The target is a bacterial UPF0033 domain-containing protein, possibly just one domain of it, and the binder is an antibody Fv.

Target sequence: METLDLRGLLCPLTWARTKYALSRLKPGADLLVLVDHRPAVPDIRRNAEETGNEVVSSRETDPGVWEMVLRKG

Starting design: VH: QVQLVQSGAEVKETGESLNISCKVSGNSLTDYYFSWVRQMPGNGLEWMGRINPYSGYANYRPSFQGHVTISADKSTSTAYLQWRSLKASDTAMYYCARHIYIKYNRGYYYDVLDIWGQGTMVTVSS VL: EIVMTQSPLTLPVTPGAPASISCRSSQSLLLDNGITLLDWYLQKPGQSPQLLIYLVSNRFSGVPDRFSGSGSGTDFTLKISRVEAEDVGVYYCMQQFLNIDFGQGTRLEIK

This is the structural model for those sequences.
Amino acid sequence: METLDLRGLLCPLTWARTKYALSRLKPGADLLVLVDHRPAVPDIRRNAEETGNEVVSSRETDPGVWEMVLRKG
Amino acid sequence: QVQLVQSGAEVKETGESLNISCKVSGNSLTDYYFSWVRQMPGNGLEWMGRINPYSGYANYRPSFQGHVTISADKSTSTAYLQWRSLKASDTAMYYCARHIYIKYNRGYYYDVLDIWGQGTMVTVSS
Amino acid sequence: EIVMTQSPLTLPVTPGAPASISCRSSQSLLLDNGITLLDWYLQKPGQSPQLLIYLVSNRFSGVPDRFSGSGSGTDFTLKISRVEAEDVGVYYCMQQFLNIDFGQGTRLEIK
Repeated sequence: METLDLRGLLCPLTWARTKYALSRLKPGADLLVLVDHRPAVPDIRRNAEETGNEVVSSRETDPGVWEMVLRKG
Repeated sequence: QVQLVQSGAEVKETGESLNISCKVSGNSLTDYYFSWVRQMPGNGLEWMGRINPYSGYANYRPSFQGHVTISADKSTSTAYLQWRSLKASDTAMYYCARHIYIKYNRGYYYDVLDIWGQGTMVTVSS
Repeated sequence: EIVMTQSPLTLPVTPGAPASISCRSSQSLLLDNGITLLDWYLQKPGQSPQLLIYLVSNRFSGVPDRFSGSGSGTDFTLKISRVEAEDVGVYYCMQQFLNIDFGQGTRLEIK
């Protein structure tokens, strides 16, 4: 599973970097995304789903840090 | 109603340490990033770095990394800018500014610097 | 680091006349999703900076419609259709594509 660390980034770069990483994956492959910007979570979720990808899980692993698992559609 | 309140002006000598602060006043929103921006006398704006007070994660313009430390207290939504050893070239106005997301194009987010602190003047004599 | 170059650096304007400020970036600010990460700020005399324009052409809340932004890629323009006395200050373009860089500023003055 490929990991993308986006801590320190803001919108819309959090999605832009996620989109690029997803574009390089084969359908069914998973991507782990780390963000620490609270609005990035719903932004990535919406954009990922609108572009045919799945949000497998999303959890706050430390205060203010989210791990998102996305699946390439 | 929301304000960024910075600590007061400082007069220092080279080699001294300094810690200046930027606190959200009013109804605070958690997880916002705060940037520090330097303005040397007679010069333009220069971004130094930013921090999320809640996560504690900071990133720097490379030219400032190692010279300053950006830190935060997540319980008070306060960002700090710290020098271990001041130089005369640190004489400047220092602003903090809040990154806040806004919606554009009906459901996409973009971060802007919407609220700026009043500035902290730091004067360093040799 | 992205170098942001503004021209002119000082812009004297007669009240009521139009003004135009140029900003150029050393590399493209365009993301592959079609948005361009360029904002404009104003610092009035004795004040902290304030946001005017975001994403090239969008006026921030409370900004009068005499302000407009345009441009693409590396070349950007801020226009004021009719300059008023309250518009005096230093205008900065700012990129958010790679960290943050400001232009050197354009000081608008009333003649």

The site joins a loop running from Arg7 to Pro12, a helical face bearing Leu13, Trp15 and Ala16, and a second helical stretch from Arg38 to Asn47. Loop residues Asp36, His37, Pro63 and Gly64 also contribute.

Nothing here is measured: every structure and every effect on binding is a computed prediction. Numbering runs sequentially along each chain, without an antibody scheme, and residues with no chain label are the target's. Each step edits the reference, the best design so far, and is compared with it.

## Step 1: Two light-chain loops

How would light-chain D32S and F97D change the interaction with the target?

Prediction: They would strengthen it, and both enter the reference.

In CDR-L1, light-chain Asp32 only brushes Lys19, whereas serine hydrogen-bonds to the Ala16 backbone. In CDR-L3, light-chain Phe97 grazes Leu13, whereas aspartate forms a salt bridge with Arg17. Light-chain Leu98 also settles against Leu9. Two marginal contacts give way to polar partnerships, and either could be responsible.

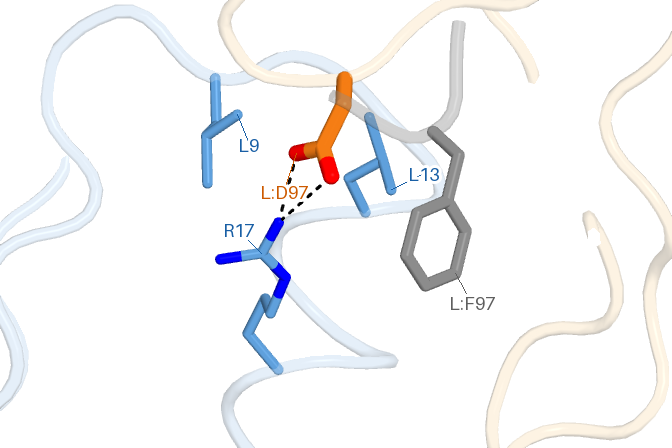
Light-chain F97D near Leu9, Leu13 and Arg17, with the old binder laid onto the new pose, the old side chain gray, the new one orange and target residues blue. These views use one predicted model apiece and draw its polar contacts as dashes; only those that persist from model to model count as bonds in the text.

## Step 2: Heavy-chain 50, light-chain 31

Gain, loss or no change from heavy-chain R50S with light-chain L31Q?

Prediction: A large loss.

Heavy-chain Arg50, in CDR-H2, hydrogen-bonds to the Gly8 backbone and lies against Leu10; the short serine holds neither. Light-chain Leu31 covers Leu13 and Ala16, but the more polar glutamine keeps only Leu13. Both edits remove contacts, so the cost may be shared.

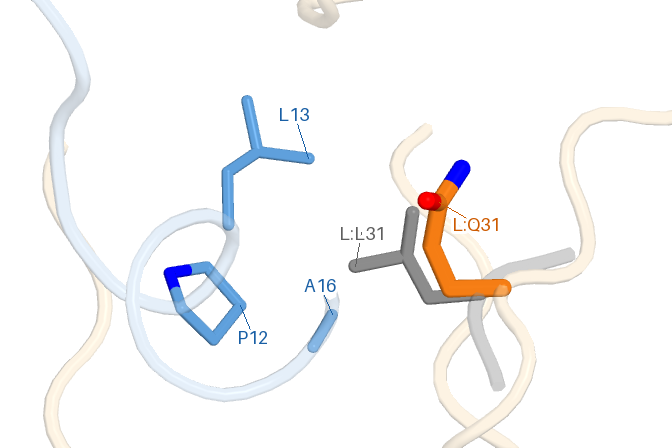
Light-chain L31Q beside Pro12, Leu13 and Ala16.

## Step 3: Two heavy-chain tyrosines

Would heavy-chain Y57F and Y108R be a step backward?

Prediction: No, more like standing still, so the reference is unchanged.

Without its hydroxyl, heavy-chain residue 57 keeps Arg7 and Gly8 but loses Asp36. In CDR-H3, heavy-chain Tyr108 rests on Trp15 and Asn47. Arginine gives up Trp15, adding a hydrogen bond to Asn47 and a salt bridge with Glu50. The new polar bonds may just offset the lost packing.

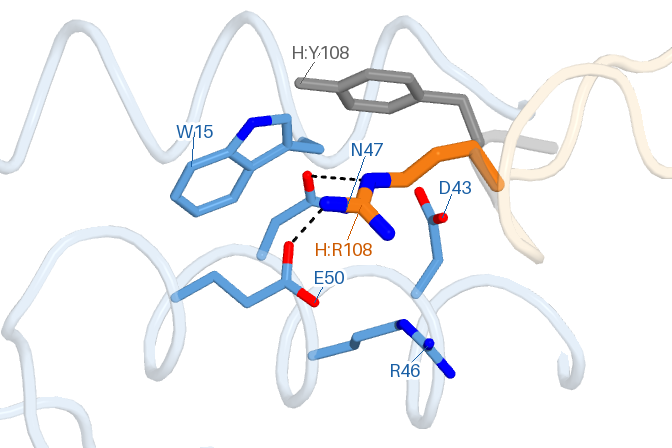
Heavy-chain Y108R among Trp15, Asp43, Arg46, Asn47 and Glu50.

## Step 4: Heavy-chain 50, light-chain 98

In which direction do heavy-chain R50T and light-chain L98F shift affinity?

Prediction: Sharply downward.

Threonine drops both of heavy-chain Arg50's contacts, and heavy-chain Tyr33 trades its Gly8 hydrogen bond for bonds to the Asp36 and His37 backbone. Light-chain Phe98 keeps the leucine's contact with Leu9 and adds Arg17. The disturbed hold on Gly8 and Leu10 seems the likelier cause.

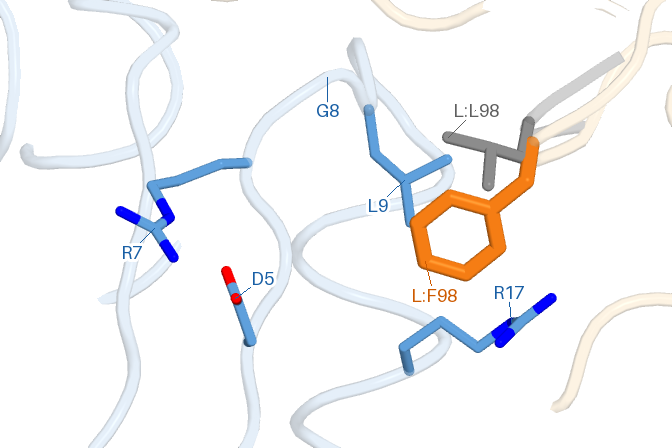
Light-chain L98F with Asp5, Arg7, Gly8, Leu9 and Arg17.

## Step 5: Heavy-chain 99, light-chain 33

With heavy-chain H99S and light-chain N33W, is the binder stronger or weaker?

Prediction: Weaker.

Heavy-chain His99 presses against Leu10, which serine scarcely reaches. Tryptophan turns light-chain Asn33's glancing contacts with Pro12, Trp15, Ala16 and Lys19 into real packing, but heavy-chain Tyr108 loses Trp15 and light-chain Leu31 loses Leu13. Uncovering Leu10 or displacing these neighbours may outweigh the added surface.

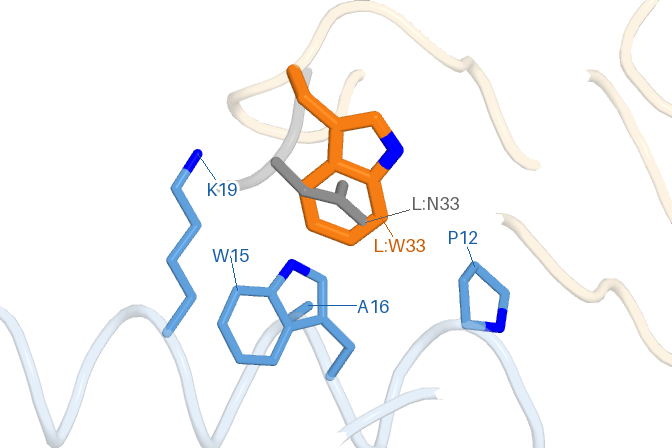
Light-chain N33W against Pro12, Trp15, Ala16 and Lys19.

## Step 6: Heavy-chain 52 and 107

How would heavy-chain N52F and G107P alter the interaction?

Prediction: They would weaken it greatly.

Heavy-chain Asn52 hydrogen-bonds to the Asp36 backbone. Phenylalanine cannot, and instead lies on Asp36 and Gly64, contacts that heavy-chain Ser55 loses. Heavy-chain Gly107 skims Asp43 and Arg46, while proline meets Pro12. Crowding in CDR-H2 and a stiffer CDR-H3 are both plausible costs.

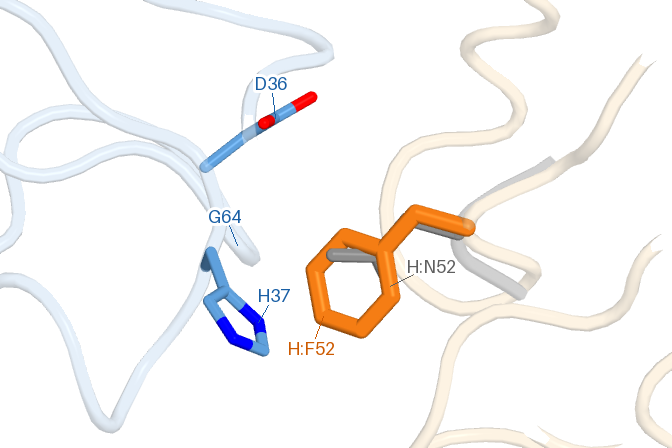
Heavy-chain N52F next to Asp36, His37 and Gly64.

## Step 7: Heavy-chain 50 and 54

Gain, loss or no change from heavy-chain R50G with Y54W?

Prediction: A large loss.

Glycine has no side chain to replace heavy-chain Arg50 at Gly8 and Leu10, and heavy-chain Tyr33 loses its hydrogen bonds to Gly8 and Asp36. Heavy-chain Tyr54 spans Pro63 and Gly64, but the larger tryptophan keeps only Gly64. The arginine may help position its neighbours as well as bind.

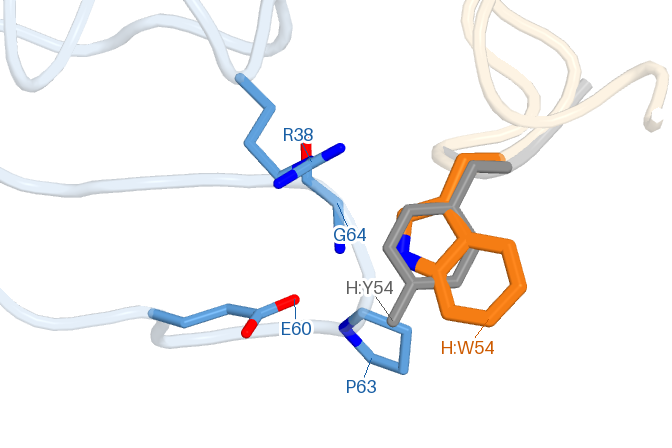
Heavy-chain Y54W near Arg38, Glu60, Pro63 and Gly64.

## Step 8: Heavy-chain 31 and 52

Would heavy-chain D31S and N52G set this binder back?

Prediction: Yes, binding worsens.

Heavy-chain Asp31, in CDR-H1, touches Arg38 only lightly in this reference, and serine removes that contact and the complementary charge. Glycine forfeits heavy-chain Asn52's bond to the Asp36 backbone. That bond may matter more, though the edits are not separated.

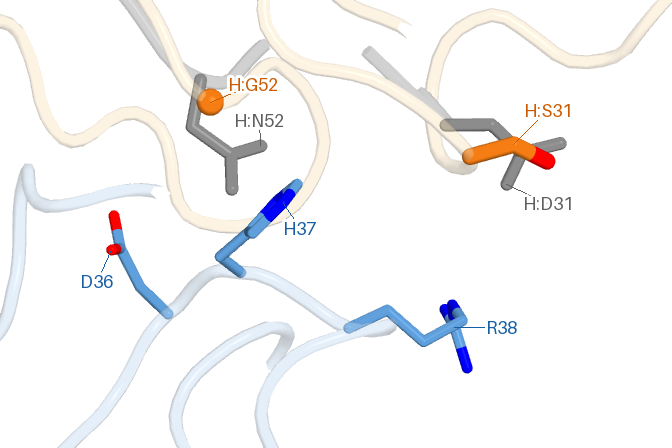
Heavy-chain D31S and N52G with Asp36, His37 and Arg38.

## Step 9: Two CDR-H2 positions

Which way do heavy-chain R50S and Y54R move affinity?

Prediction: Downward; affinity likely drops.

The pose shifts, and heavy-chain Ser50 now bonds to the Gly8 backbone, though it misses the arginine's Leu10 contact. Heavy-chain Arg54 finds no lasting partner where tyrosine covered Pro63 and Gly64. The recovered bond may explain why the drop is milder than in step 2, but the accompanying edit differs too.

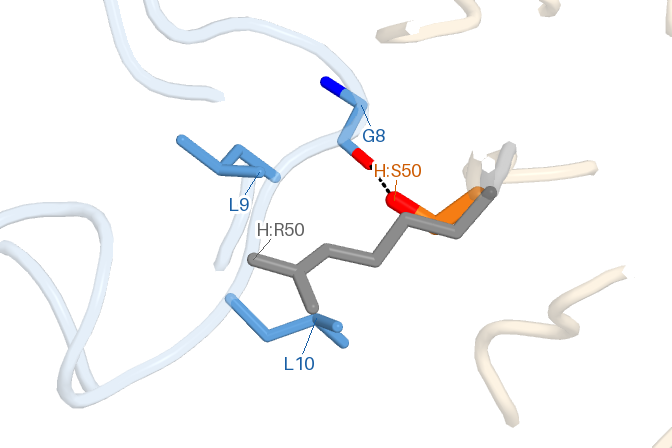
Heavy-chain R50S by Gly8, Leu9 and Leu10, with the old binder laid onto the new pose.

## Step 10: Heavy-chain 54 and 111

Would heavy-chain Y54V and D111L make a stronger or weaker binder?

Prediction: Much weaker.

The complex cannot be placed reliably, so the new contacts are unknown. In the reference, heavy-chain Asp111 lies against Leu10 and hydrogen-bonds to His37 and the Cys11 backbone. Leucine's side chain cannot hydrogen-bond, and valine is probably too short to replace heavy-chain Tyr54 over Pro63 and Gly64.

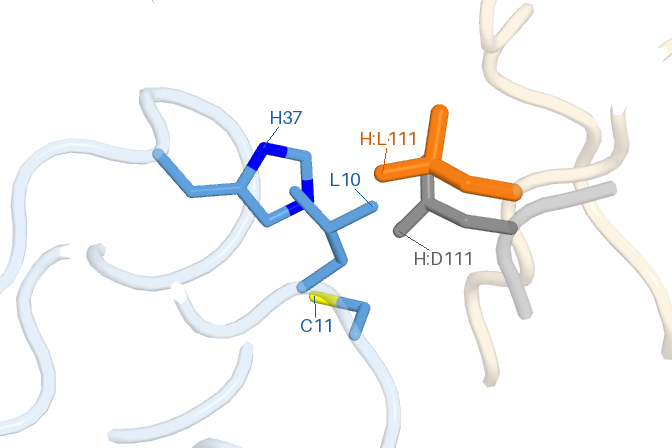
Heavy-chain D111L with Leu10, Cys11 and His37.

## Step 11: Heavy-chain 111, light-chain 96

What would heavy-chain D111S and light-chain Q96Y do to the interaction?

Prediction: They would weaken it.

Serine preserves heavy-chain Asp111's contacts with Leu10 and Cys11 but loses His37. Light-chain Gln96 grazes Leu10 and Leu13, whereas tyrosine packs against Leu13 and bonds to the Cys11 backbone. A small polar residue seems only a partial substitute for the aspartate, although the tyrosine could carry its own cost.

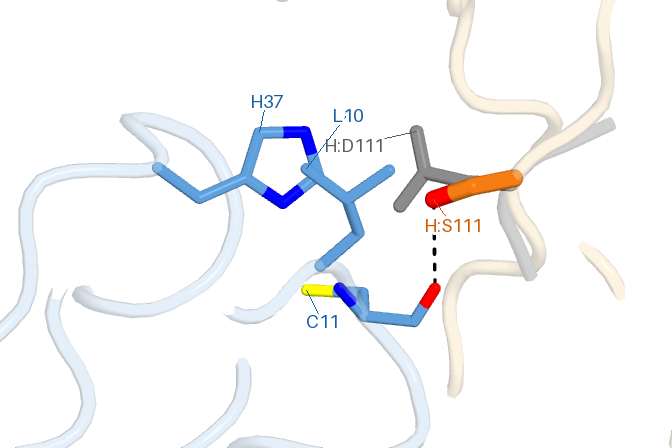
Heavy-chain D111S beside Leu10, Cys11 and His37.

## Step 12: Heavy-chain 57 and 59

Gain, loss or no change from heavy-chain Y57K with N59D?

Prediction: A large loss.

No dependable pose emerges. In the reference, heavy-chain Tyr57 rests on Arg7, Gly8 and Asp36, and heavy-chain Asn59 brushes Gly8. Lysine might be repelled by Arg7, and aspartate might sit poorly near backbone carbonyls, but both ideas are conjecture.

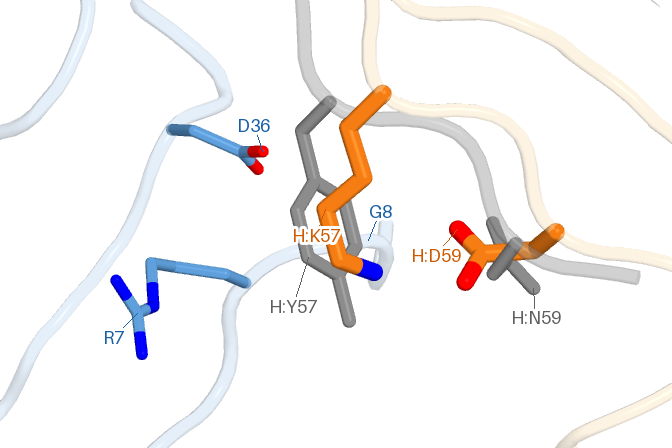
Heavy-chain Y57K and N59D near Arg7, Gly8 and Asp36.

## Step 13: Heavy-chain 59, light-chain 31

Would heavy-chain N59H and light-chain L31W be a step backward?

Prediction: Yes, binding worsens.

Histidine loses heavy-chain Asn59's faint touch on Gly8. Tryptophan keeps light-chain Leu31's contacts with Leu13 and Ala16 and adds Arg17, while heavy-chain Tyr108 leaves Trp15. These modest changes do not clearly explain the decline.

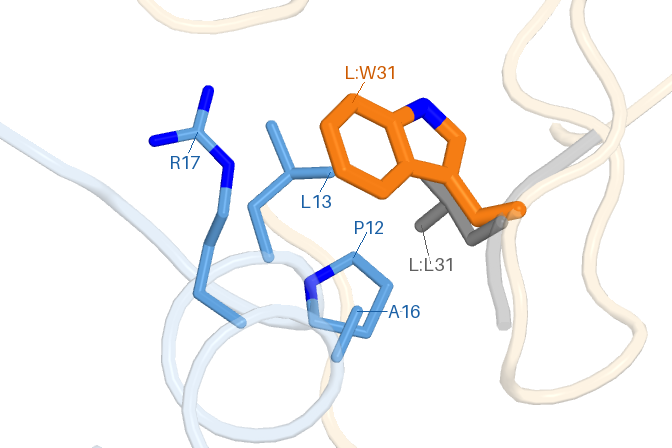
Light-chain L31W over Pro12, Leu13, Ala16 and Arg17.

## Step 14: Heavy-chain 103, light-chain 35

In which direction do heavy-chain K103D and light-chain I35M shift affinity?

Prediction: Upward, and both edits join the reference.

Heavy-chain residue 103 has no stable target contact before or after, and light-chain Met35 sits on Pro12 as isoleucine did. Heavy-chain Tyr108 exchanges Trp15 packing for a hydrogen bond to Glu50. The contacts explain little: flexible methionine may fit better, or the charge reversal may suit Arg46.

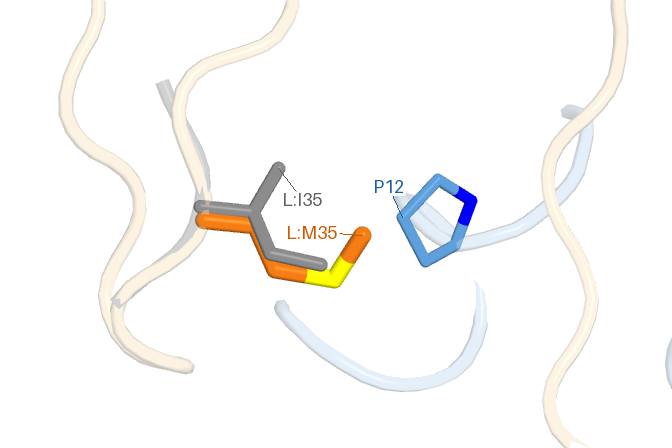
Light-chain I35M against Pro12.

## Step 15: Heavy-chain 33 and 110

Do heavy-chain Y33L and Y110W give a stronger or weaker binder?

Prediction: Much weaker.

Heavy-chain Tyr33 packs against Gly8, Leu10 and Asp36, hydrogen-bonding to Asp36 and the Gly8 backbone. Leucine touches Leu10 and His37 but makes neither bond. Heavy-chain Trp110 stays on Pro12, yet heavy-chain Tyr108 loses Asn47 and Glu50, and heavy-chain Tyr109 loses its backbone bond to Asp43. The missing hydroxyl and a disturbed CDR-H3 could both contribute.

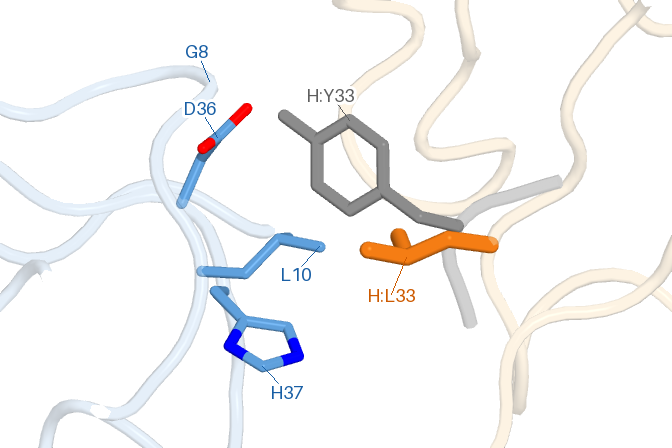
Heavy-chain Y33L among Gly8, Leu10, Asp36 and His37.

## Step 16: Heavy-chain 52, light-chain 32

How would heavy-chain N52F and light-chain S32R change the interaction?

Prediction: They would weaken it greatly.

The pose is too uncertain to read. Both edits put bulk where small polar residues bond to the target's backbone, heavy-chain Asn52 at Asp36 and light-chain Ser32 at Ala16. Arginine also adds positive charge to a region holding Arg17 and Lys19. Together with step 6, this casts suspicion on the phenylalanine without isolating it.

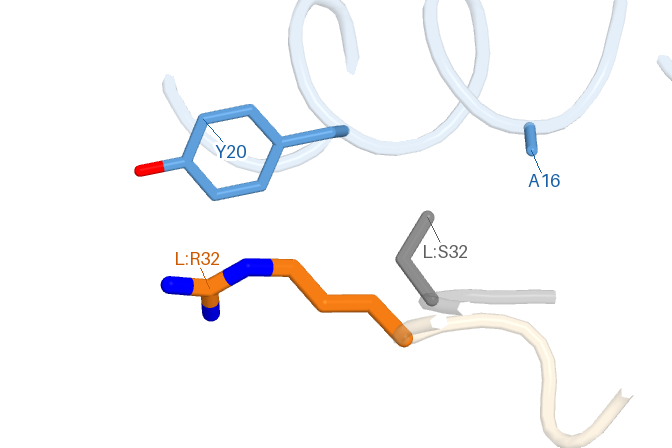
Light-chain S32R near Ala16 and Tyr20.

## Step 17: Heavy-chain 57 and 104

Gain, loss or no change from heavy-chain Y57L with Y104D?

Prediction: A gain, and both edits are kept.

Heavy-chain Tyr57 touches only Arg7 in this reference; leucine adds Asp36, and heavy-chain Asn52 gains another hydrogen bond to Asp36. Neither residue at heavy-chain 104 holds a target contact. Three links disappear: heavy-chain Tyr33 to Gly8, heavy-chain Tyr108 to Glu50 and light-chain Asp97 to Arg17. A closer fit around Asp36, or a more negative CDR-H3, may outweigh them.

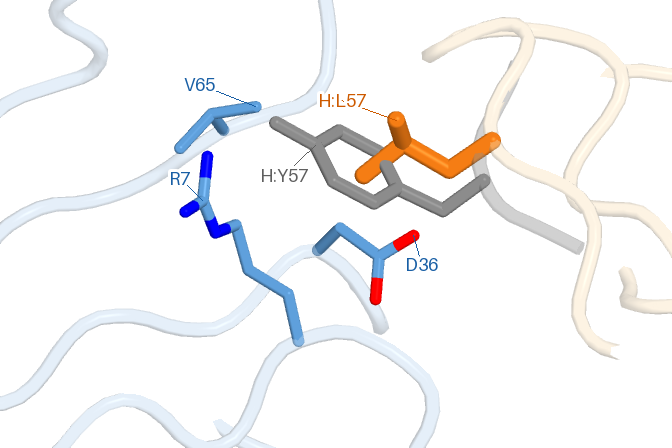
Heavy-chain Y57L beside Arg7, Asp36 and Val65.

## The resulting design

Step 17 gives the best design overall, with a confidently modelled interface and far better predicted binding than the start. It carries heavy-chain Y57L, K103D and Y104D and light-chain D32S, I35M and F97D. In its final model, heavy-chain Asp103 forms a salt bridge with Arg46.

Final design: VH: QVQLVQSGAEVKETGESLNISCKVSGNSLTDYYFSWVRQMPGNGLEWMGRINPYSGLANYRPSFQGHVTISADKSTSTAYLQWRSLKASDTAMYYCARHIYIDDNRGYYYDVLDIWGQGTMVTVSS VL: EIVMTQSPLTLPVTPGAPASISCRSSQSLLLSNGMTLLDWYLQKPGQSPQLLIYLVSNRFSGVPDRFSGSGSGTDFTLKISRVEAEDVGVYYCMQQDLNIDFGQGTRLEIK

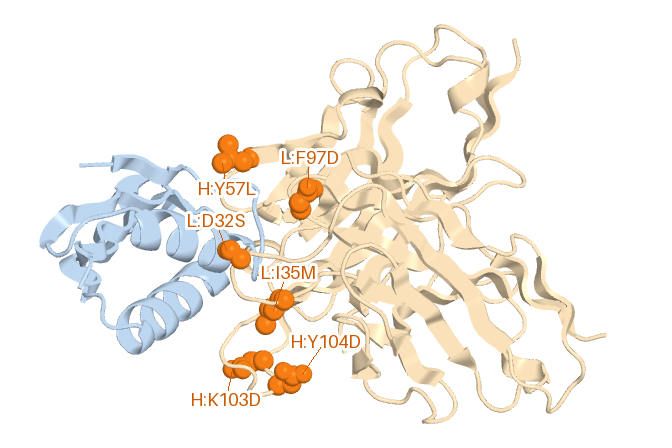
The whole final complex, with the target pale blue, the binder pale orange and side chains that differ from the start as orange spheres.

## What this target wants

Because edits come in pairs, these preferences are inferences. The predictions favor a polar network around Gly8, Cys11, Asp36 and His37: a long arginine at heavy-chain 50, a hydroxyl-bearing ring at heavy-chain 33, a compact amide at heavy-chain 52 and an aspartate at heavy-chain 111. Heavy-chain His99 helps cover Leu10.

Around that core, they favor heavy-chain Tyr54 over Pro63 and Gly64, heavy-chain Tyr109 against Pro39 and Asp43, and an uncharged hydrophobic residue at heavy-chain 57. Pro12, Leu13 and Ala16 suit medium aliphatic side chains at light-chain 31, 35 and 37, with a small serine at light-chain 32. Acidic residues facing Arg38 and Arg46 also fit.

The predictions argue against shortening heavy-chain Arg50, removing the core's hydrogen-bonding groups, or placing bulky residues in CDR-L1 or at heavy-chain 52, even when the bulk adds contacts.